Biochemist: The target is a transposase from Listeria: MDIVTNKIVVEKYNFETILEENGQIENKIELEVHEVEPIGGNEELMAKGKFFKITIPFVLALEKFRVDGRISRIVQVKDYFGQFSELAIPDVEGLSNPLIDYIKRLTYDVTEIAFDEPGISLDFNANHKS

The starting nanobody, numbered sequentially along its chain, is: EVQLLESGGGLVQAGDSLRLSCAASGRTVVLLEVGWFRQAPGKEREFVAAIFYLLGTIYYADSVKGRFTISRDNAKNTVYLQMNSLKPEDTAIYYCAANSFINLSTDFKPEDFEYWGQGTQVTVSS

Structural biologist: All the structures and binding outcomes here come from computation, not measurement.

Biochemist: What does L54M do in the nanobody's CDR2?

Structural biologist: L54 rests against target E93 and S96, and its backbone hydrogen-bonds to E93. Predicted affinity is lower with methionine. M54 keeps only S96, and binder Y59 and T106 lose hydrogen bonds too. Branched leucine probably seats the loop better on this helix.

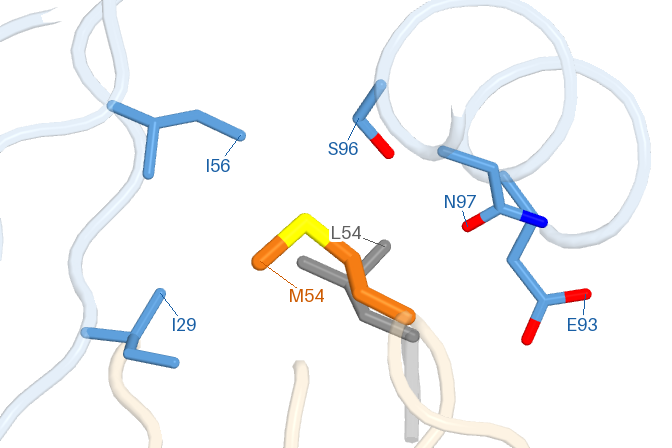
L54M near target E93 and S96, with the old side chain gray, the new one orange and target residues blue. Dashes in these pictures mark polar contacts in a single prediction; the text follows the consensus of the predictions, so the two can differ.

Biochemist: And F101W, in CDR3?

Structural biologist: F101 lies against target K28. The modelled interaction gets weaker. Tryptophan still meets K28, and binder S105 gains hydrogen bonds to target N27, but binder Y59 loses its bond to target A126. The larger ring may shift the binder's seating.

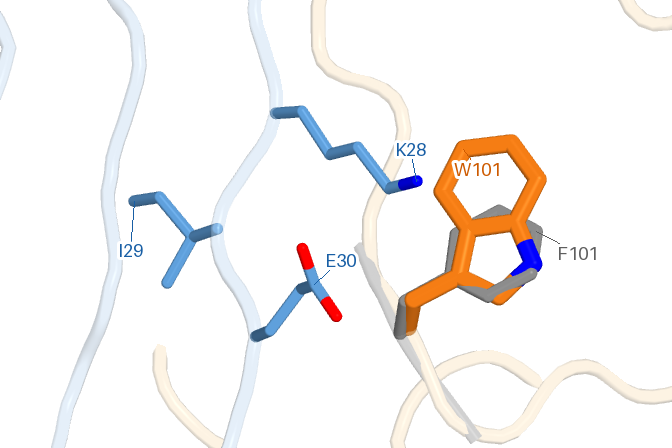
F101W beside target K28, I29 and E30.

Biochemist: What about L31Y, Y59K, I102L and L104D together?

Structural biologist: L31 grazes target I89, while Y59 touches target A126, N127 and H128. I102 and L104 pair backbones with target I29 and N27, and L104 also meets target F124. Predicted affinity is far lower, with no reliable binding arrangement. Putting a charge at hydrophobic position 104 could be costly, but no mutation is isolated.

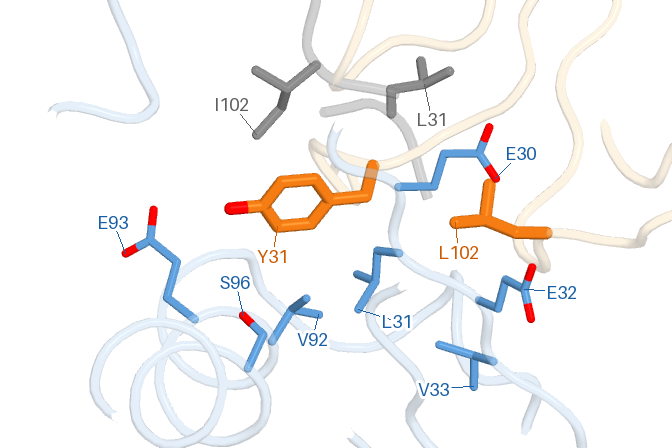
L31Y and I102L with target E30 to V33, V92, E93 and S96.

Biochemist: How does R27Y with I102V fare?

Structural biologist: R27, in CDR1, hydrogen-bonds to target S85, and I102 sits against target I29. The pair is predicted to destabilize the complex greatly. The binder's placement becomes uncertain, so contacts can't tell us which mutation is responsible.

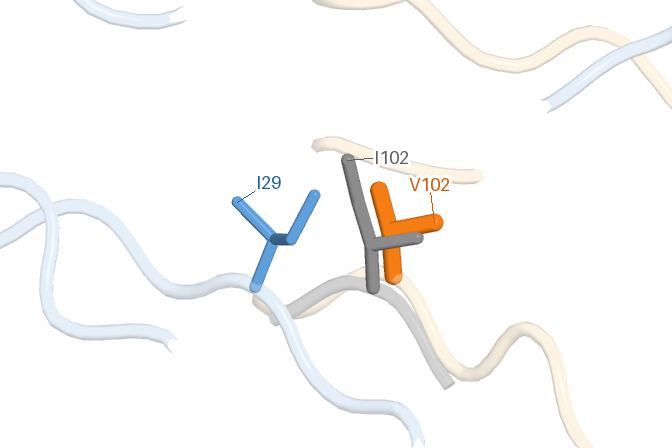
I102V next to target I29.

Biochemist: Suppose we combine T28E, V29L, L55M and T57F.

Structural biologist: T28 and V29 only skim target S85. L55 leans on target F124, whose backbone hydrogen-bonds to T57. The modelled interaction gets much weaker. Binder E28 and L29 make no lasting contact, M55 keeps F124, and F57 lies along target F124 and N125 without the hydrogen bond. Binder R27 also loses its bond to the S85 backbone. Those polar losses may outweigh the gains elsewhere.

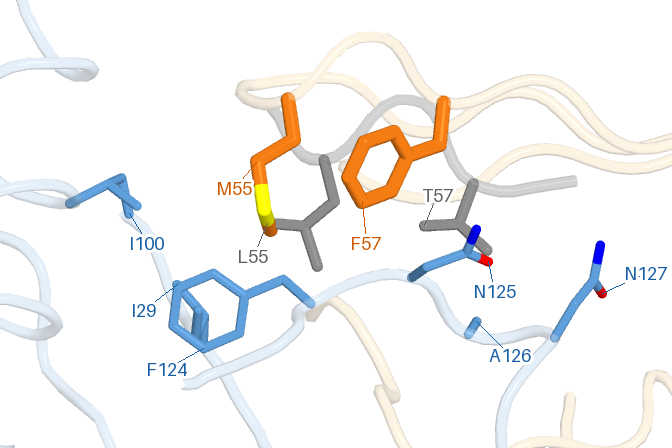
L55M and T57F near target I29, I100 and F124 to N127.

Biochemist: What happens with Y53L and I102F?

Structural biologist: Y53, in CDR2, covers target I89, and I102 pairs with target I29. Predicted affinity is much lower. Both replacements keep those partners, yet binder L54, Y59 and T106 lose hydrogen bonds. Either change in shape might disturb the surrounding loops.

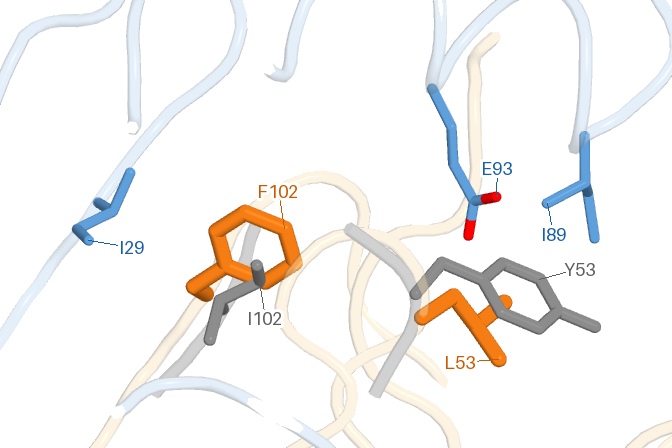
I102F and Y53L with target I29, I89 and E93.

Biochemist: And Y53F alone?

Structural biologist: That removes just the hydroxyl from the ring on target I89. It is predicted to stabilize the complex, and this mutant becomes the reference. F53 keeps I89 and binder L55 gains target I29, though binder Y59 and T106 each give up some contact. A purely nonpolar ring plausibly suits the isoleucine better.

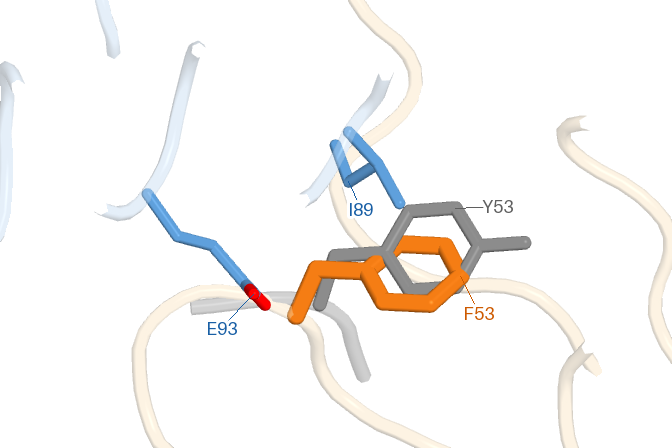
Y53F beside target I89 and E93.

Biochemist: What do T57Q, N103L, S105T and K109R do on that background?

Structural biologist: T57 now rests on target F124 and N125. In CDR3, N103 and S105 brush the target loop around N27, and K109 has no regular partner. The modelled interaction gets stronger, so all four join the reference. Q57 hydrogen-bonds to the backbone of target D123 while keeping F124, and L103 settles against target E26. T105 makes only glancing contact, and R109 stays free. Glutamine's reach and leucine's added surface may help, but the credit can't be divided.

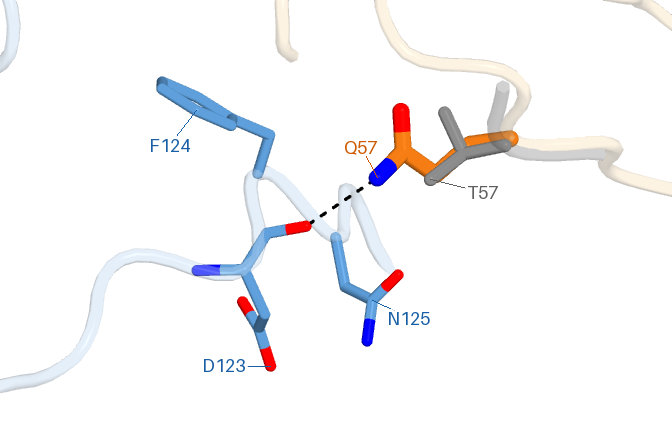
T57Q with target D123, F124 and N125.

Biochemist: How about V30W with Q57Y?

Structural biologist: V30, in CDR1, nestles among target L31, F84, S85 and V92, and Q57 holds target D123 and F124. Predicted affinity is far lower. W30 additionally reaches target L87 and I89, but Y57 lacks the D123 bond, and binder L55 leaves target I29. Crowding at 30 or the missing bond could explain it; more contact need not mean a better fit.

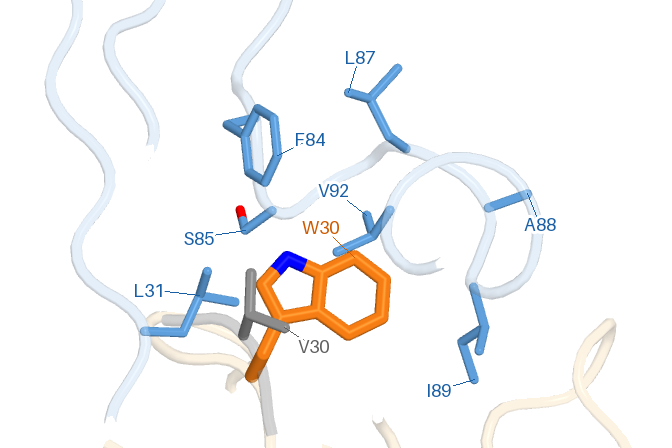
V30W among target L31, F84, S85, L87 to I89 and V92.

Biochemist: What does I58T do?

Structural biologist: I58, in CDR2, has no persistent target contact. Predicted affinity is essentially unchanged, and the reference stays. Threonine doesn't engage the target either, and binder V30 loses target V92 at no evident cost.

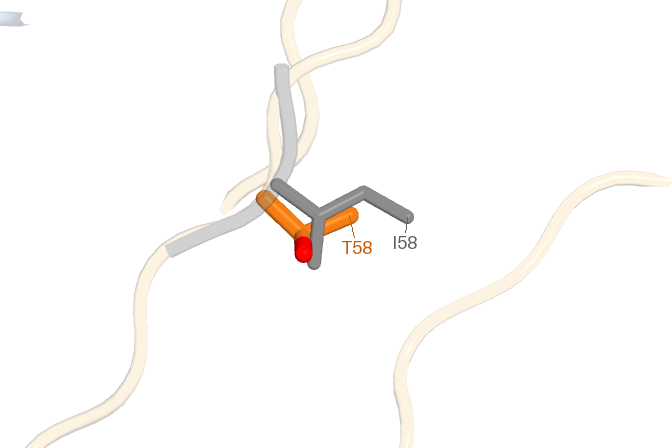
I58T, with no target residue close enough to draw.

Biochemist: And L55F plus Y59H?

Structural biologist: L55 sits in a hydrophobic patch of target I29, I100 and F124, while Y59 hydrogen-bonds to the backbone of target F124 and A126. This mutant is predicted to destabilize the complex. F55 keeps the patch, but H59 merely grazes target N125, and binder Q57 slips off F124. Histidine may be too short to replace tyrosine, although F55 could contribute.

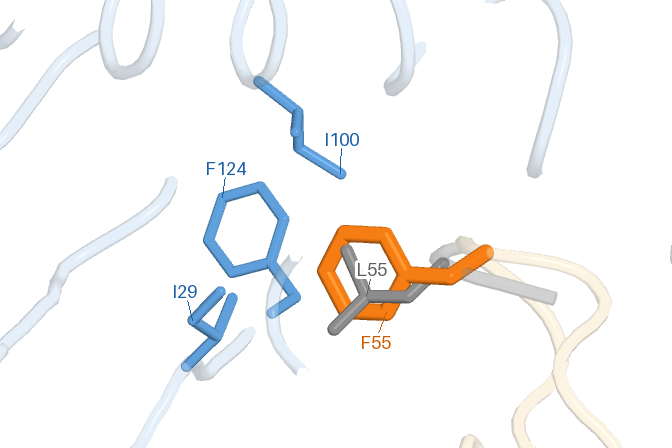
L55F against target I29, I100 and F124.

Biochemist: What about T106E, in CDR3?

Structural biologist: T106 touches target A126. The modelled interaction stays about the same, so threonine remains. Glutamate only brushes target A126, N127 and K129, forming no salt bridge. This looks like a tolerant edge of the interface.

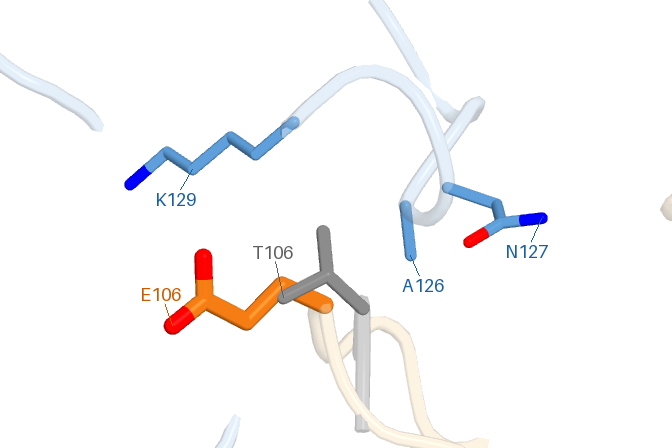
T106E near target A126, N127 and K129.

Biochemist: Take L31M, F53L, I102L and L103A together.

Structural biologist: Binder L31 skims target I89, F53 covers it, I102 pairs with target I29, and L103 meets target E26. The modelled interaction gets far weaker. M31 has no stable partner, L53 touches target I89 and E93, and L102 keeps the pairing. A103 loses E26, and binder L55 loses target I29 and I100. Thinner hydrophobic packing is a plausible cause.

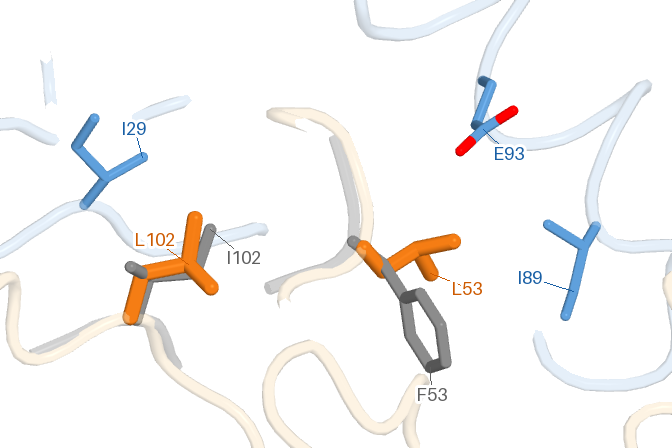
I102L and F53L with target I29, I89 and E93.

Biochemist: What of F101H, I102F, T106Y and R109K, all in CDR3?

Structural biologist: The first three positions contact target K28, I29 and A126 respectively, and R109 is free. Together they are predicted to destabilize the complex severely, leaving no dependable placement to interpret. Every mutant altering I102 so far has fared poorly, though always with other mutations present.

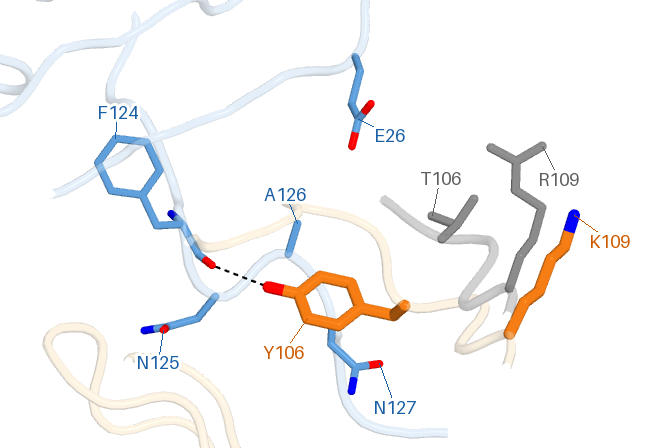
T106Y and R109K with target E26 and F124 to N127.

Biochemist: And I58L?

Structural biologist: I58 still stands clear of the target. Predicted affinity hardly changes, and the reference is kept. Leucine finds no partner either, so the position seems to matter little.

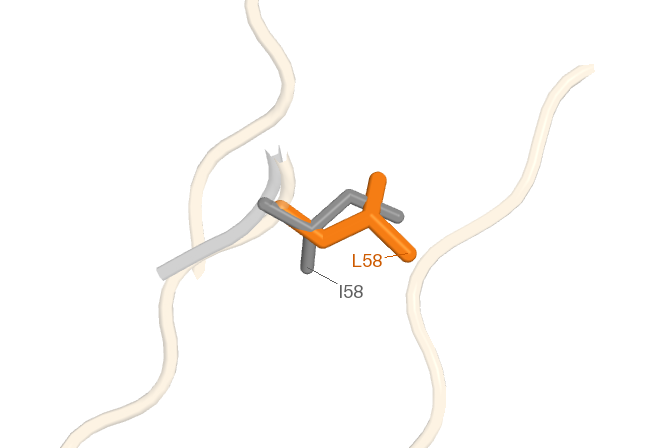
I58L, with no target residue within drawing range.

Biochemist: What happens with F52R and F113W?

Structural biologist: Neither F52 in CDR2 nor F113 in CDR3 touches the target consistently. Predicted affinity is higher, making this the reference. R52 just brushes target F124, and W113 has no partner, so the contacts don't explain the gain.

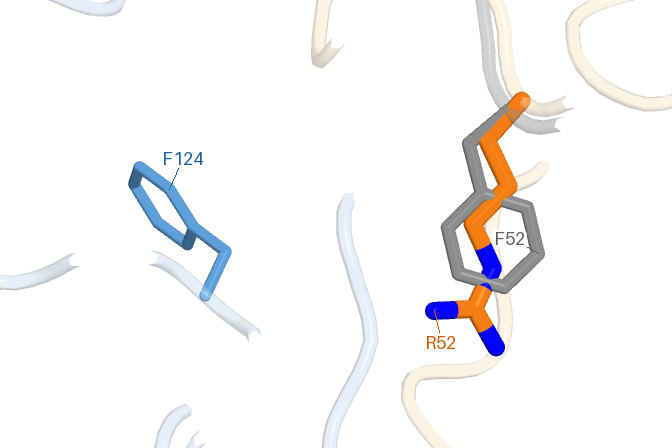
F52R near target F124.

Biochemist: From there, what do F53L, I58T, T105G and W113F do?

Structural biologist: F53 covers target I89, T105 grazes target H128, and I58 and W113 lie off the interface. The modelled interaction gets much weaker. L53 touches target I89 and E93, G105 makes only fleeting contacts, and T58 and F113 stay clear. Binder R27 and L54 lose hydrogen bonds to target E86 and E93, suggesting a shifted fit.

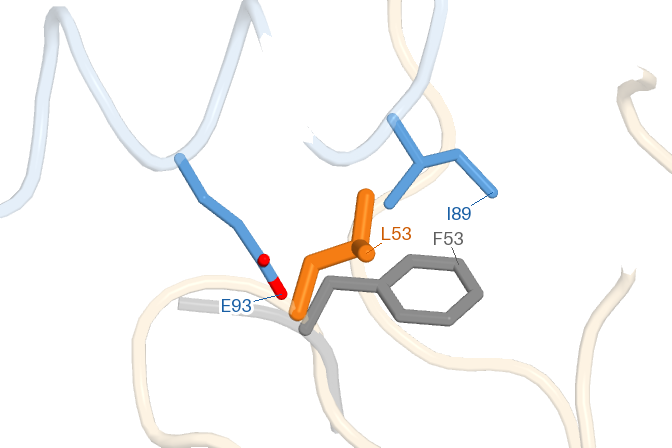
F53L beside target I89 and E93.

Biochemist: And just F53L with T105G?

Structural biologist: The old contacts are again target I89 and, faintly, H128. Predicted affinity is far lower, so the loss needs neither I58T nor W113F. L53 keeps I89, but the same hydrogen bonds disappear. I suspect the missing ring, since every L53 mutant fares poorly, although glycine might also loosen CDR3.

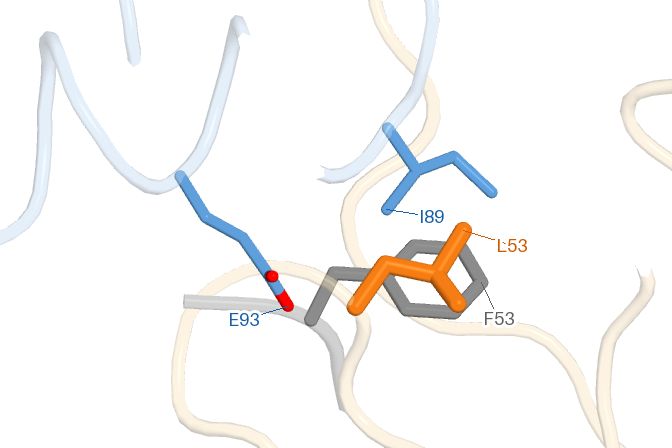
F53L with target I89 and E93.

Biochemist: Which design is best overall?

Structural biologist: The one carrying F52R, Y53F, T57Q, N103L, S105T, K109R and F113W. Its predicted affinity is far higher than the starting design's, and its interface is modelled with confidence: EVQLLESGGGLVQAGDSLRLSCAASGRTVVLLEVGWFRQAPGKEREFVAAIRFLLGQIYYADSVKGRFTISRDNAKNTVYLQMNSLKPEDTAIYYCAANSFILLTTDFRPEDWEYWGQGTQVTVSS

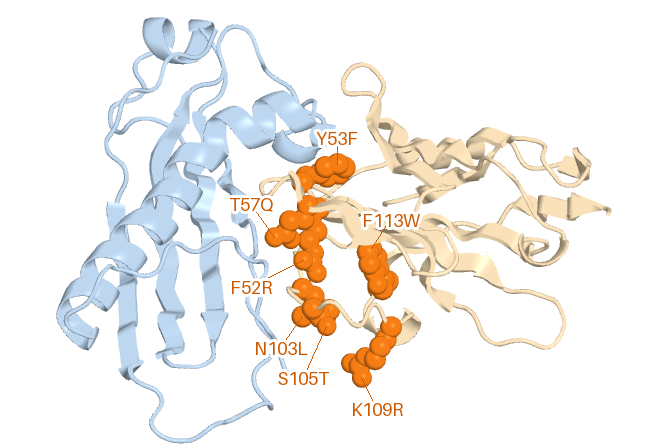
The final complex, with the target pale blue, the binder pale orange and side chains that differ from the start as orange spheres.

Biochemist: So what does this target want from a binder?

Structural biologist: The predictions favor hydrophobic side chains of the right shape, supported by hydrogen bonds to the target's backbone. Along the helical stretch from target F84 to E93, that means compact V30, the nonpolar ring of F53 on I89, and L54 against E93. Binder R27 hydrogen-bonds to target S85 and E86, and framework R72 forms a salt bridge with E93.

At the target loop from E26 to I29, they favor F101 against K28, L103 against E26, and I102 and L104 pairing with the backbone. Binder L55 and L104 cover target I29 and F124, while the long polar side chains of Q57 and Y59 hydrogen-bond along target D123 to N125. Binder positions 58 and 106 tolerate the changes tried.

The clearest things to avoid are methionine at 54, tryptophan at 101 and the tyrosine hydroxyl at 53. Leucine at 53, tryptophan at 30, aromatics at 57, histidine at 59 and any replacement of I102 also look unfavorable, though that evidence comes only from combined mutations.